Q: The target is the large ribosomal subunit protein bL12 C-terminal domain-containing protein: MEGEYFALVCDGVPILVVLTDTGPNLLEAVKVVSRHTGLSLWHSKLLLGDLPATLLDDVTGDRAERLITDLRTVGAAAEIRYR

The starting antibody Fv, numbered sequentially along each chain, is: VH: EVQLVQSGPELKKPGASVKVSCKASGYTSKIYGINWVRQAPGQGLEWMGWIFVAKGLLTYADDFKGRFVFSLDTSVSTAYLQISSLKAEDTAVYYCERHDAEINWGQGTLVTVSS VL: DIQVTQSPSSLSASVGDRVTITCITSTDDGFEHNWYQQKPGKVPKLLISGFYTLRPGVPSRFSGSGSGTDFTLTISSLQPEDVATYYCLQHFEELLTFGQGTKVEIK

Predicted complex (target, then binder):
Amino acid sequence: MEGEYFALVCDGVPILVVLTDTGPNLLEAVKVVSRHTGLSLWHSKLLLGDLPATLLDDVTGDRAERLITDLRTVGAAAEIRYR
Amino acid sequence: EVQLVQSGPELKKPGASVKVSCKASGYTSKIYGINWVRQAPGQGLEWMGWIFVAKGLLTYADDFKGRFVFSLDTSVSTAYLQISSLKAEDTAVYYCERHDAEINWGQGTLVTVSS
Amino acid sequence: DIQVTQSPSSLSASVGDRVTITCITSTDDGFEHNWYQQKPGKVPKLLISGFYTLRPGVPSRFSGSGSGTDFTLTISSLQPEDVATYYCLQHFEELLTFGQGTKVEIK
Repeated sequence: MEGEYFALVCDGVPILVVLTDTGPNLLEAVKVVSRHTGLSLWHSKLLLGDLPATLLDDVTGDRAERLITDLRTVGAAAEIRYR
Repeated sequence: EVQLVQSGPELKKPGASVKVSCKASGYTSKIYGINWVRQAPGQGLEWMGWIFVAKGLLTYADDFKGRFVFSLDTSVSTAYLQISSLKAEDTAVYYCERHDAEINWGQGTLVTVSS
Repeated sequence: DIQVTQSPSSLSASVGDRVTITCITSTDDGFEHNWYQQKPGKVPKLLISGFYTLRPGVPSRFSGSGSGTDFTLTISSLQPEDVATYYCLQHFEELLTFGQGTKVEIK
């Protein structure tokens, strides 16, 4: 990880993944969020009830892209924000 | 590895206050929810409410609005339950519980309210 | 006003018997129902969460089923170590509600 840091100069910038739209099926979005965050389905549902919702904080670009990709497959939308 | 450690038992008189602590250790994330659950002697489990550490959100069950206050000190990863104007019916074991993918219960804190 | 009615309130069965515990709830938001086991003098232990998912380390004789406002916990072959009180937990919006519990004993 540290050896790859220099090749990716922006990797040190803290990033957030923020959900902006749960899509057409709330349950499927909740399942995706639960899987990526480690929150229970119940906690994930509560989190998604107050959009925009920060799903991940201070994470790698790879982790962020995996979550955004999975959310997209269920019709939800999330974006990366910088702190 | 991960655990919730609660403060020791309390013996109080009616009208006093008590503050129960619940220290999380082995967790590095600030994103978790802490539930408080009451169990009176010989009775069932009763959900009191919760506090979501990352957002500072909290909810009290209807029967626990008023004298019961949840709080959080993130600098020491410790949640608190404060009960004011103690009554005999507050005698119970109070549990904290992390309600996420790795659900953990504290060991419980017995609060006894007796004249 | 959320109500969770758990039945029976107690039962006594022989080792090897099939045991079924039922919860009926006044509301349903389509999300998870949990089952807890509390052995005498111990803290509660989660058995089933999510959509009837058995928690790691829980024996396969435990299972959950049901939908909507009616859900059950089944112990396919009761063992001596299953003596405990069992609680269902309903989630509804930001609120949680426990059933009153079912005390299971060996006769």

A: All structures and effects on binding described here are computed predictions, not measurements.

Q: If light-chain D29→R in CDR-L1 and L95→W in CDR-L3 go in, is the predicted complex more or less stable?

A: Less stable, so both are dropped. D29 forms a salt bridge with target K45, while L95 only grazes target W42. The variant has no reliable pose. Arginine facing lysine could turn attraction into repulsion, but the tryptophan may also contribute.

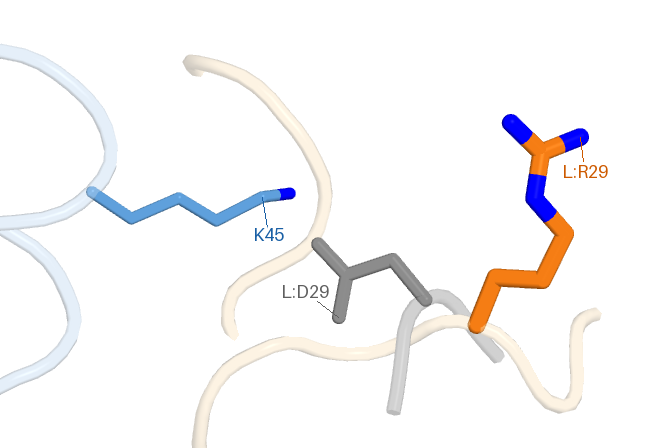
Light-chain D29→R near target K45, overlaid on the parent pose, with the old side chain gray, the new one orange and target residues blue. In every panel, a dashed line is a polar contact in that particular model; a bond that most other predictions lack is treated as absent in the text.

Q: Is combining light-chain D29→Y and E93→I, in CDR-L3, predicted to be neutral for binding?

A: No, it's detrimental, and the parent sequence stays. Tyrosine cannot make the salt bridge to target K45. E93 hydrogen-bonds to target W42 through its backbone, which isoleucine could in principle preserve, but no dependable pose emerges. Both designs so far remove the charge of D29, which suggests it matters here without isolating it.

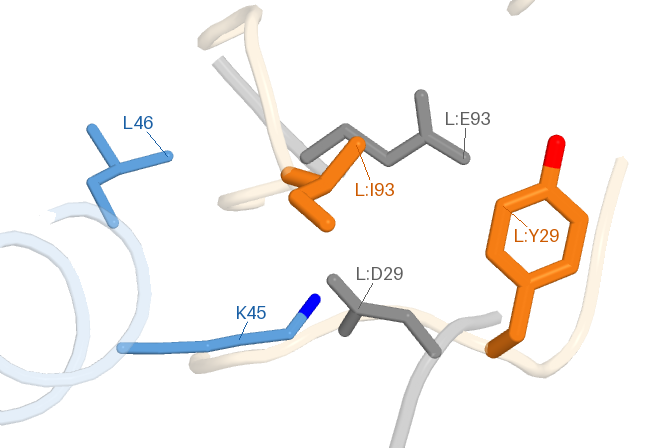
Light-chain D29→Y and E93→I overlaid on the parent pose, with target K45 and L46.

Q: Can heavy-chain W50→N, in CDR-H2, be regarded as beneficial for modelled engagement of the target?

A: Yes, greatly, and it becomes the parent sequence. The tryptophan lies against target W42, H43 and L46, all helical. Asparagine keeps the W42 contact and hydrogen-bonds to H43. Heavy-chain F52 now reaches target L46, heavy-chain K55 pairs with target D50, and heavy-chain D100 bonds to the target S40 backbone. Heavy-chain H99 loses its bond to target H43, and heavy-chain A101 its packing against target G38. The smaller residue may let the surrounding loops settle differently.

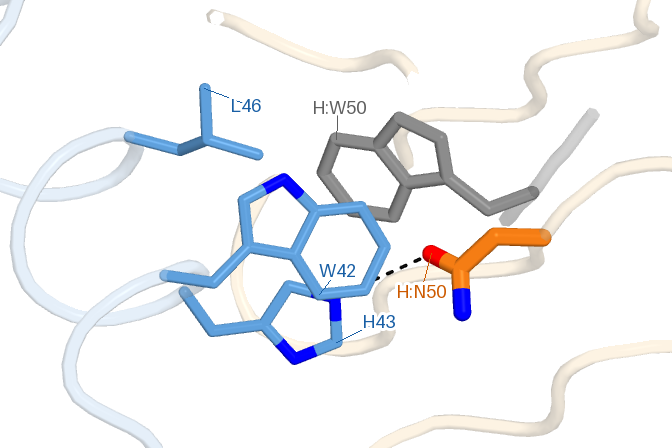
Heavy-chain W50→N with target W42, H43 and L46.

Q: Is predicted binding better after heavy-chain D100→G and A101→I, in CDR-H3?

A: Better, yes, and both are carried forward. Glycine gives up the hydrogen bonds from D100 to target S40 and H43, and only skims the target's T37–L39 stretch. Isoleucine moves the backbone hydrogen bond at 101 from target G38 to T37 and adds packing against target R63. Elsewhere, light-chain F31 gains target W42, and heavy-chain K55 leaves target L46. Glycine's flexibility may help seat the isoleucine, though neither can be credited alone.

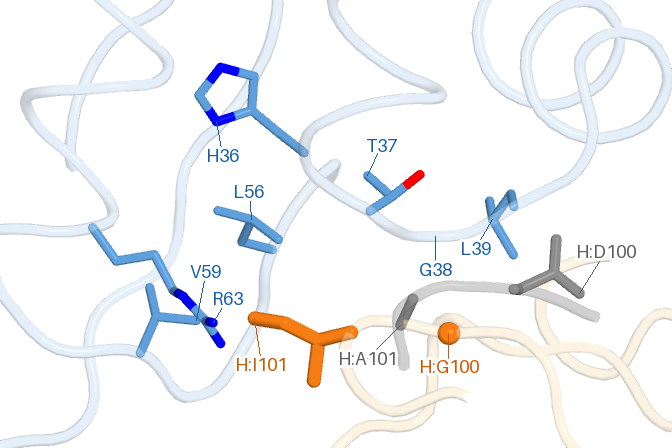
Heavy-chain D100→G and A101→I near target T37, G38, L39 and R63, with the old binder overlaid on the new pose.

Q: Is the heavy-chain I31→F variant, altered in CDR-H1, expected to gain or lose affinity relative to the parent sequence?

A: It loses a great deal and is set aside. I31 rests against target L55, in a strand, and the nearby loop residue D57. With phenylalanine, the antibody finds no convincing placement. The ring is also hydrophobic, so shape or bulk is the likelier problem.

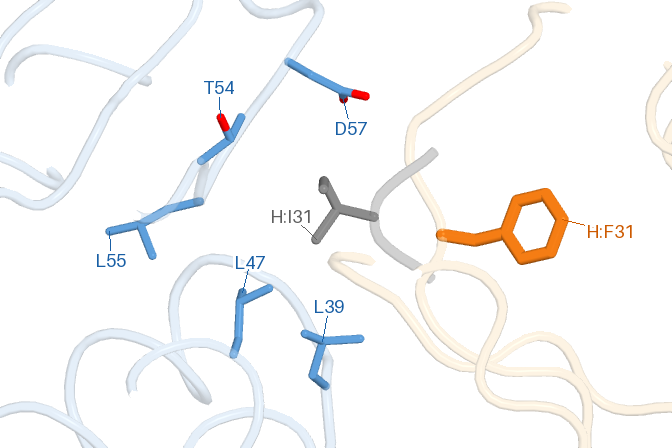
Heavy-chain I31→F overlaid on the parent pose, with target L39, L47, T54, L55 and D57.

Q: With heavy-chain G100→S, is the modelled complex more or less stable?

A: Less stable, so glycine stays. Serine brushes target G38, L39 and S40 about as lightly as glycine brushes T37, G38 and L39. The contacts don't explain the drop; the loop may need a backbone shape that glycine adopts more easily.

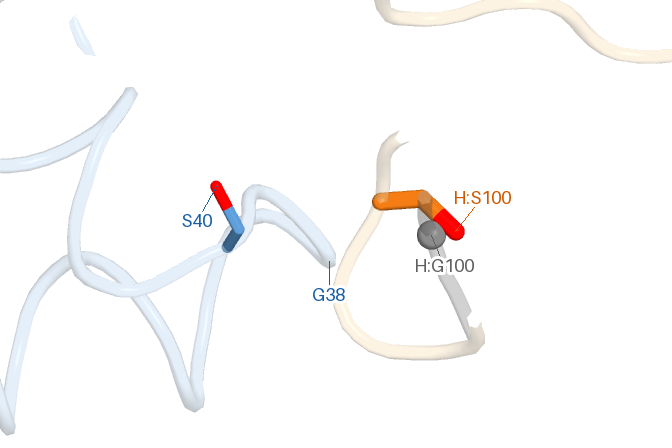
Heavy-chain G100→S near target G38 and S40, with the old binder overlaid on the new pose.

Q: Is heavy-chain H99→K, also in CDR-H3, a neutral mutation for predicted binding?

A: No, it's beneficial, and it joins the parent sequence. Both side chains make only glancing contact with target G38 and L39. Light-chain F31 even loses target W42, and light-chain F51 loses target L41, so the contacts leave this gain unexplained.

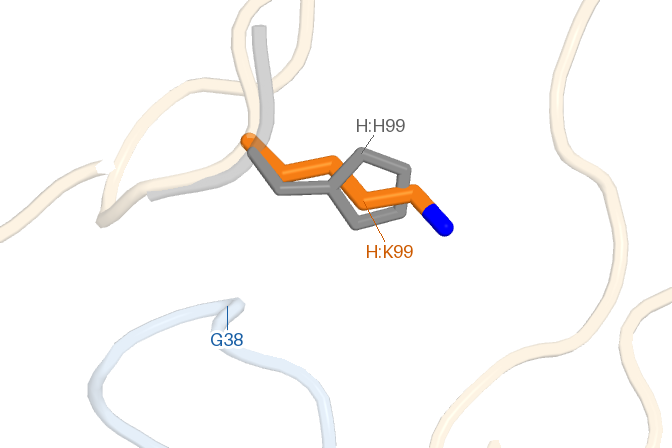
Heavy-chain H99→K beside target G38.

Q: Do the predictions count heavy-chain G33→E in CDR-H1, together with light-chain F51→D in CDR-L2, as beneficial?

A: No, the pair is inconsequential and isn't kept. Where glycine grazes target L39, glutamate lies against target H43 and hydrogen-bonds to it and to the target S40 backbone. Aspartate keeps phenylalanine's contact with target K31 and adds a salt bridge. Further packing appears at target L41, W42 and L47. The cost of stripping water from the new charges may offset these additions.

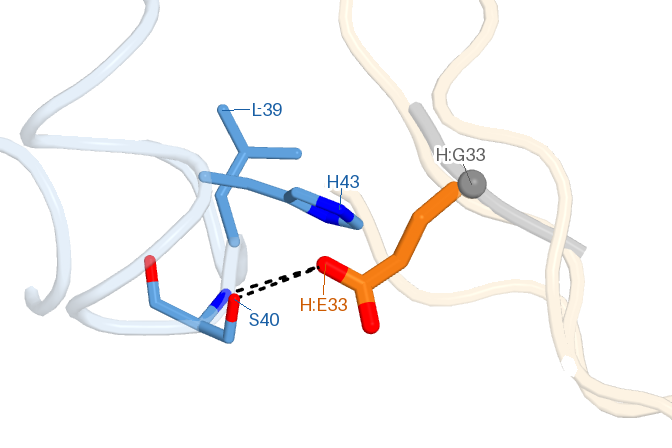
Heavy-chain G33→E with target L39, S40 and H43.

Q: Is computed binding better after heavy-chain N50→W, which restores the starting residue?

A: Not better; about unchanged, so asparagine stays. By now N50 only skims target H43. Tryptophan packs against that histidine, and light-chain E94 picks up target W42. The earlier advantage of asparagine apparently depends on its surroundings, and CDR-H3 has since changed.

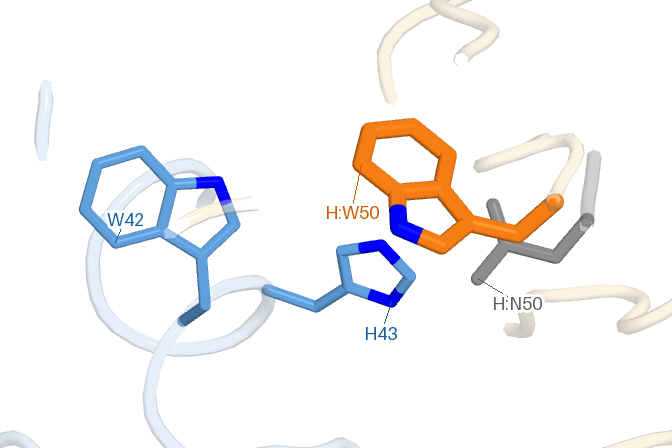
Heavy-chain N50→W with target W42 and H43.

Q: Does light-chain F51→D alone gain or lose predicted affinity?

A: Neither, and phenylalanine remains. Packing against target K31 is exchanged for a salt bridge with target R35, one helical turn along. This basic patch seems to accept either a ring against the lysine's carbon chain or an acid near the charged tips.

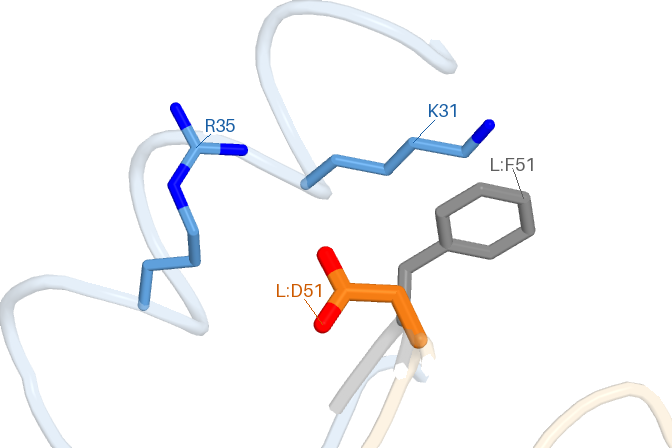
Light-chain F51→D with target K31 and R35.

Q: If heavy-chain G33→E goes in alone, is the predicted complex more or less stable?

A: About equally stable, so the parent sequence stands. Glutamate again reaches target H43 and the S40 backbone. Heavy-chain I31 adds target T37, heavy-chain F52 adds target L47, and light-chain E94 adds target W42. The two halves of the earlier pair are thus each neutral, and extra contacts need not mean a better design.

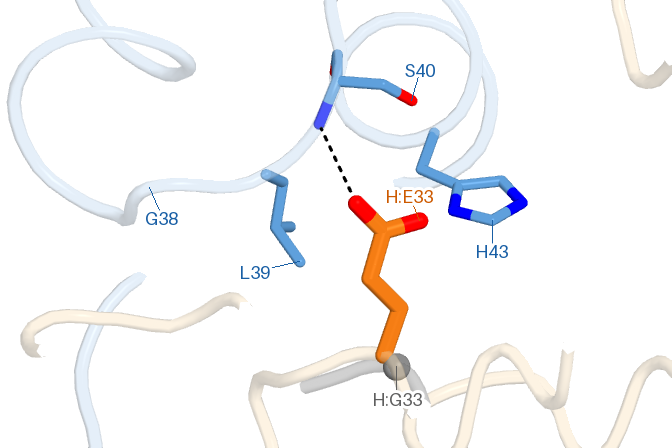
Heavy-chain G33→E with target G38, L39, S40 and H43.

Q: Are heavy-chain I31→L and G100→T together expected to be neutral for binding?

A: No, they're strongly detrimental and are discarded. In the parent sequence, I31 sits against target T54, L55 and D57, and G100 lightly meets target T37 and G38. The variant has no trustworthy pose. Leucine branches differently from isoleucine, and threonine restricts the backbone; either could be responsible, as both positions have already proved sensitive.

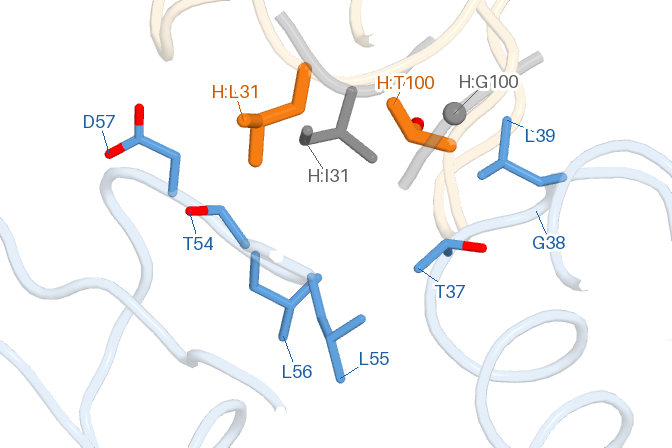
Heavy-chain I31→L and G100→T with target T37–L39 and T54–D57.

Q: Can heavy-chain I31→W be regarded as beneficial for modelled engagement?

A: No, it is highly detrimental, and isoleucine stays. Tryptophan gives up the packing against target T54, L55 and D57 and makes no consistent contact. Heavy-chain T28 loses its hydrogen bond to target D58, and heavy-chain S29 and K30 lose theirs to target D57. Heavy-chain Y32 instead meets target T37, L39 and the L55 backbone. The large ring probably displaces CDR-H1, consistent with a site that needs isoleucine's compact shape.

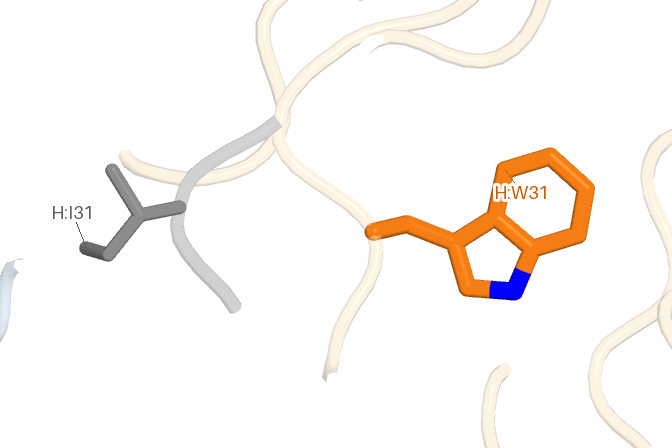
Heavy-chain I31→W, with the old binder overlaid on the new pose and no target residue close enough to draw.

Q: Is predicted binding better after heavy-chain G33→E plus light-chain L96→G, in CDR-L3?

A: Not better; essentially unchanged, and neither is adopted. Glutamate repeats its bonds to target H43 and the S40 backbone, with added packing elsewhere at target T37 and L41. L96 touches target W42 in the starting design but has no lasting target contact by now, nor does glycine, which may be why its removal is tolerated.

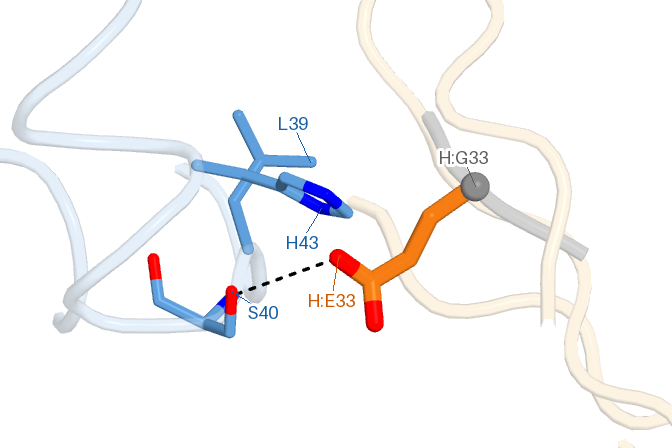
Heavy-chain G33→E with target L39, S40 and H43.

Q: Does the variant with heavy-chain Y32→V in CDR-H1 and F52→P in CDR-H2 gain or lose computed affinity?

A: It loses heavily, so both aromatics stay. Y32 only brushes target L39, whereas F52 covers a largely hydrophobic patch of target L39, H43 and L46. No credible pose remains. Proline could both uncover that patch and distort the loop, but valine's share cannot be separated.

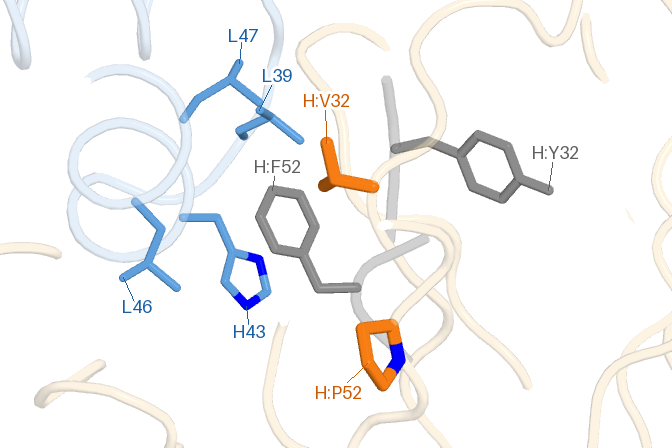
Heavy-chain Y32→V and F52→P overlaid on the parent pose, with target L39, H43, L46 and L47.

Q: With light-chain E32→L, in CDR-L1, is the modelled complex more or less stable?

A: Much less stable, and glutamate is retained. E32 lies against target S40 and L41 and hydrogen-bonds to the L41 backbone. Leucine keeps only the L41 packing, and a new contact between light-chain E94 and target W42 doesn't compensate. Backbone NH groups at the start of a helix lack partners within it, so a carboxylate probably satisfies this one as leucine cannot.

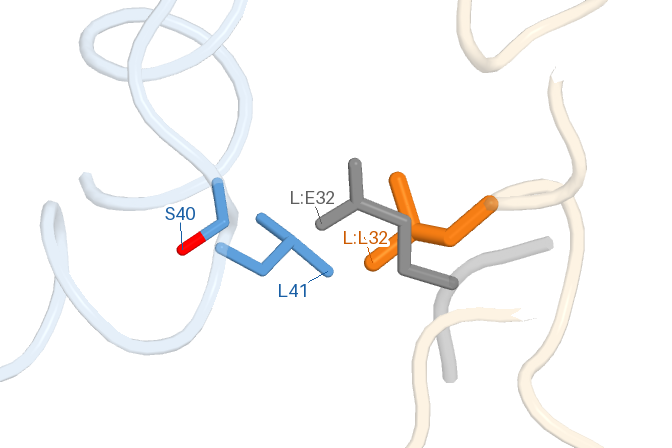
Light-chain E32→L with target S40 and L41.

Q: Is heavy-chain I103→K, in CDR-H3, neutral as far as predicted binding goes?

A: No, it's severely detrimental and isn't kept. Isoleucine hardly reaches target G38, yet lysine leaves the complex without a reliable pose. So slight a contact doesn't explain this; I103 may instead support the loop's shape.

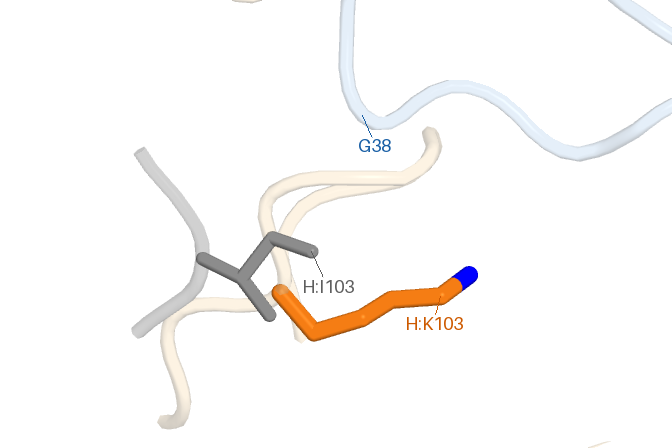
Heavy-chain I103→K overlaid on the parent pose, beside target G38.

Q: Which design is best overall?

A: The one with heavy-chain W50→N, H99→K, D100→G and A101→I and the original light chain. It is predicted to bind far better than the start, with a confidently modelled interface.

Its sequence is: VH: EVQLVQSGPELKKPGASVKVSCKASGYTSKIYGINWVRQAPGQGLEWMGNIFVAKGLLTYADDFKGRFVFSLDTSVSTAYLQISSLKAEDTAVYYCERKGIEINWGQGTLVTVSS VL: DIQVTQSPSSLSASVGDRVTITCITSTDDGFEHNWYQQKPGKVPKLLISGFYTLRPGVPSRFSGSGSGTDFTLTISSLQPEDVATYYCLQHFEELLTFGQGTKVEIK

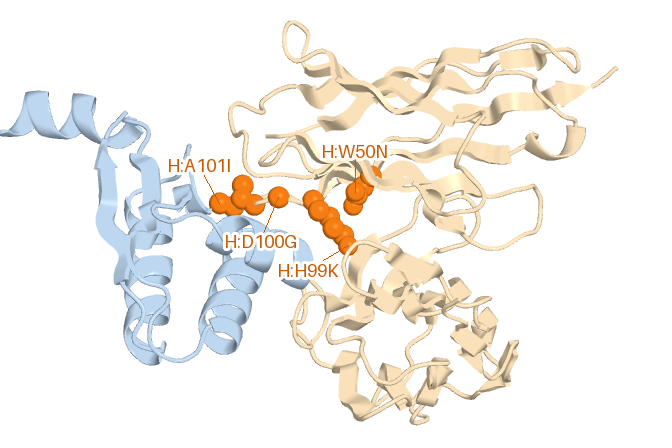
The whole final complex, with the target pale blue, the binder pale orange and side chains that differ from the start as orange spheres.

Q: What does this target want from a binder?

A: The predictions favor compact, branched isoleucine at heavy-chain 31 against target T54, L55 and D57, with heavy-chain T28, S29 and K30 hydrogen-bonding to target D57 and D58. In the best model, aromatic heavy-chain F52 covers target L39, H43 and L46, while heavy-chain K55 meets target L47 and pairs with target D50. In CDR-H3, they favor lysine at 99, glycine at 100 and isoleucine at 101, which bonds to the target T37 backbone and rests on target R63. On the light chain, they favor acidic E32 at the target L41 backbone, with E93 against target W42 and F51 and T53 against target K31 and R35.

Heavy-chain 33 and 50 and light-chain 51 tolerate the alternatives tried in the improved sequence, though added hydrogen bonds and salt bridges there bring no predicted gain. The predictions argue against aromatics at heavy-chain 31, even a small side chain like serine at heavy-chain 100, lysine at heavy-chain 103 and leucine at light-chain 32. Replacing heavy-chain F52 or light-chain D29 also looks risky, although that evidence comes only from paired mutations.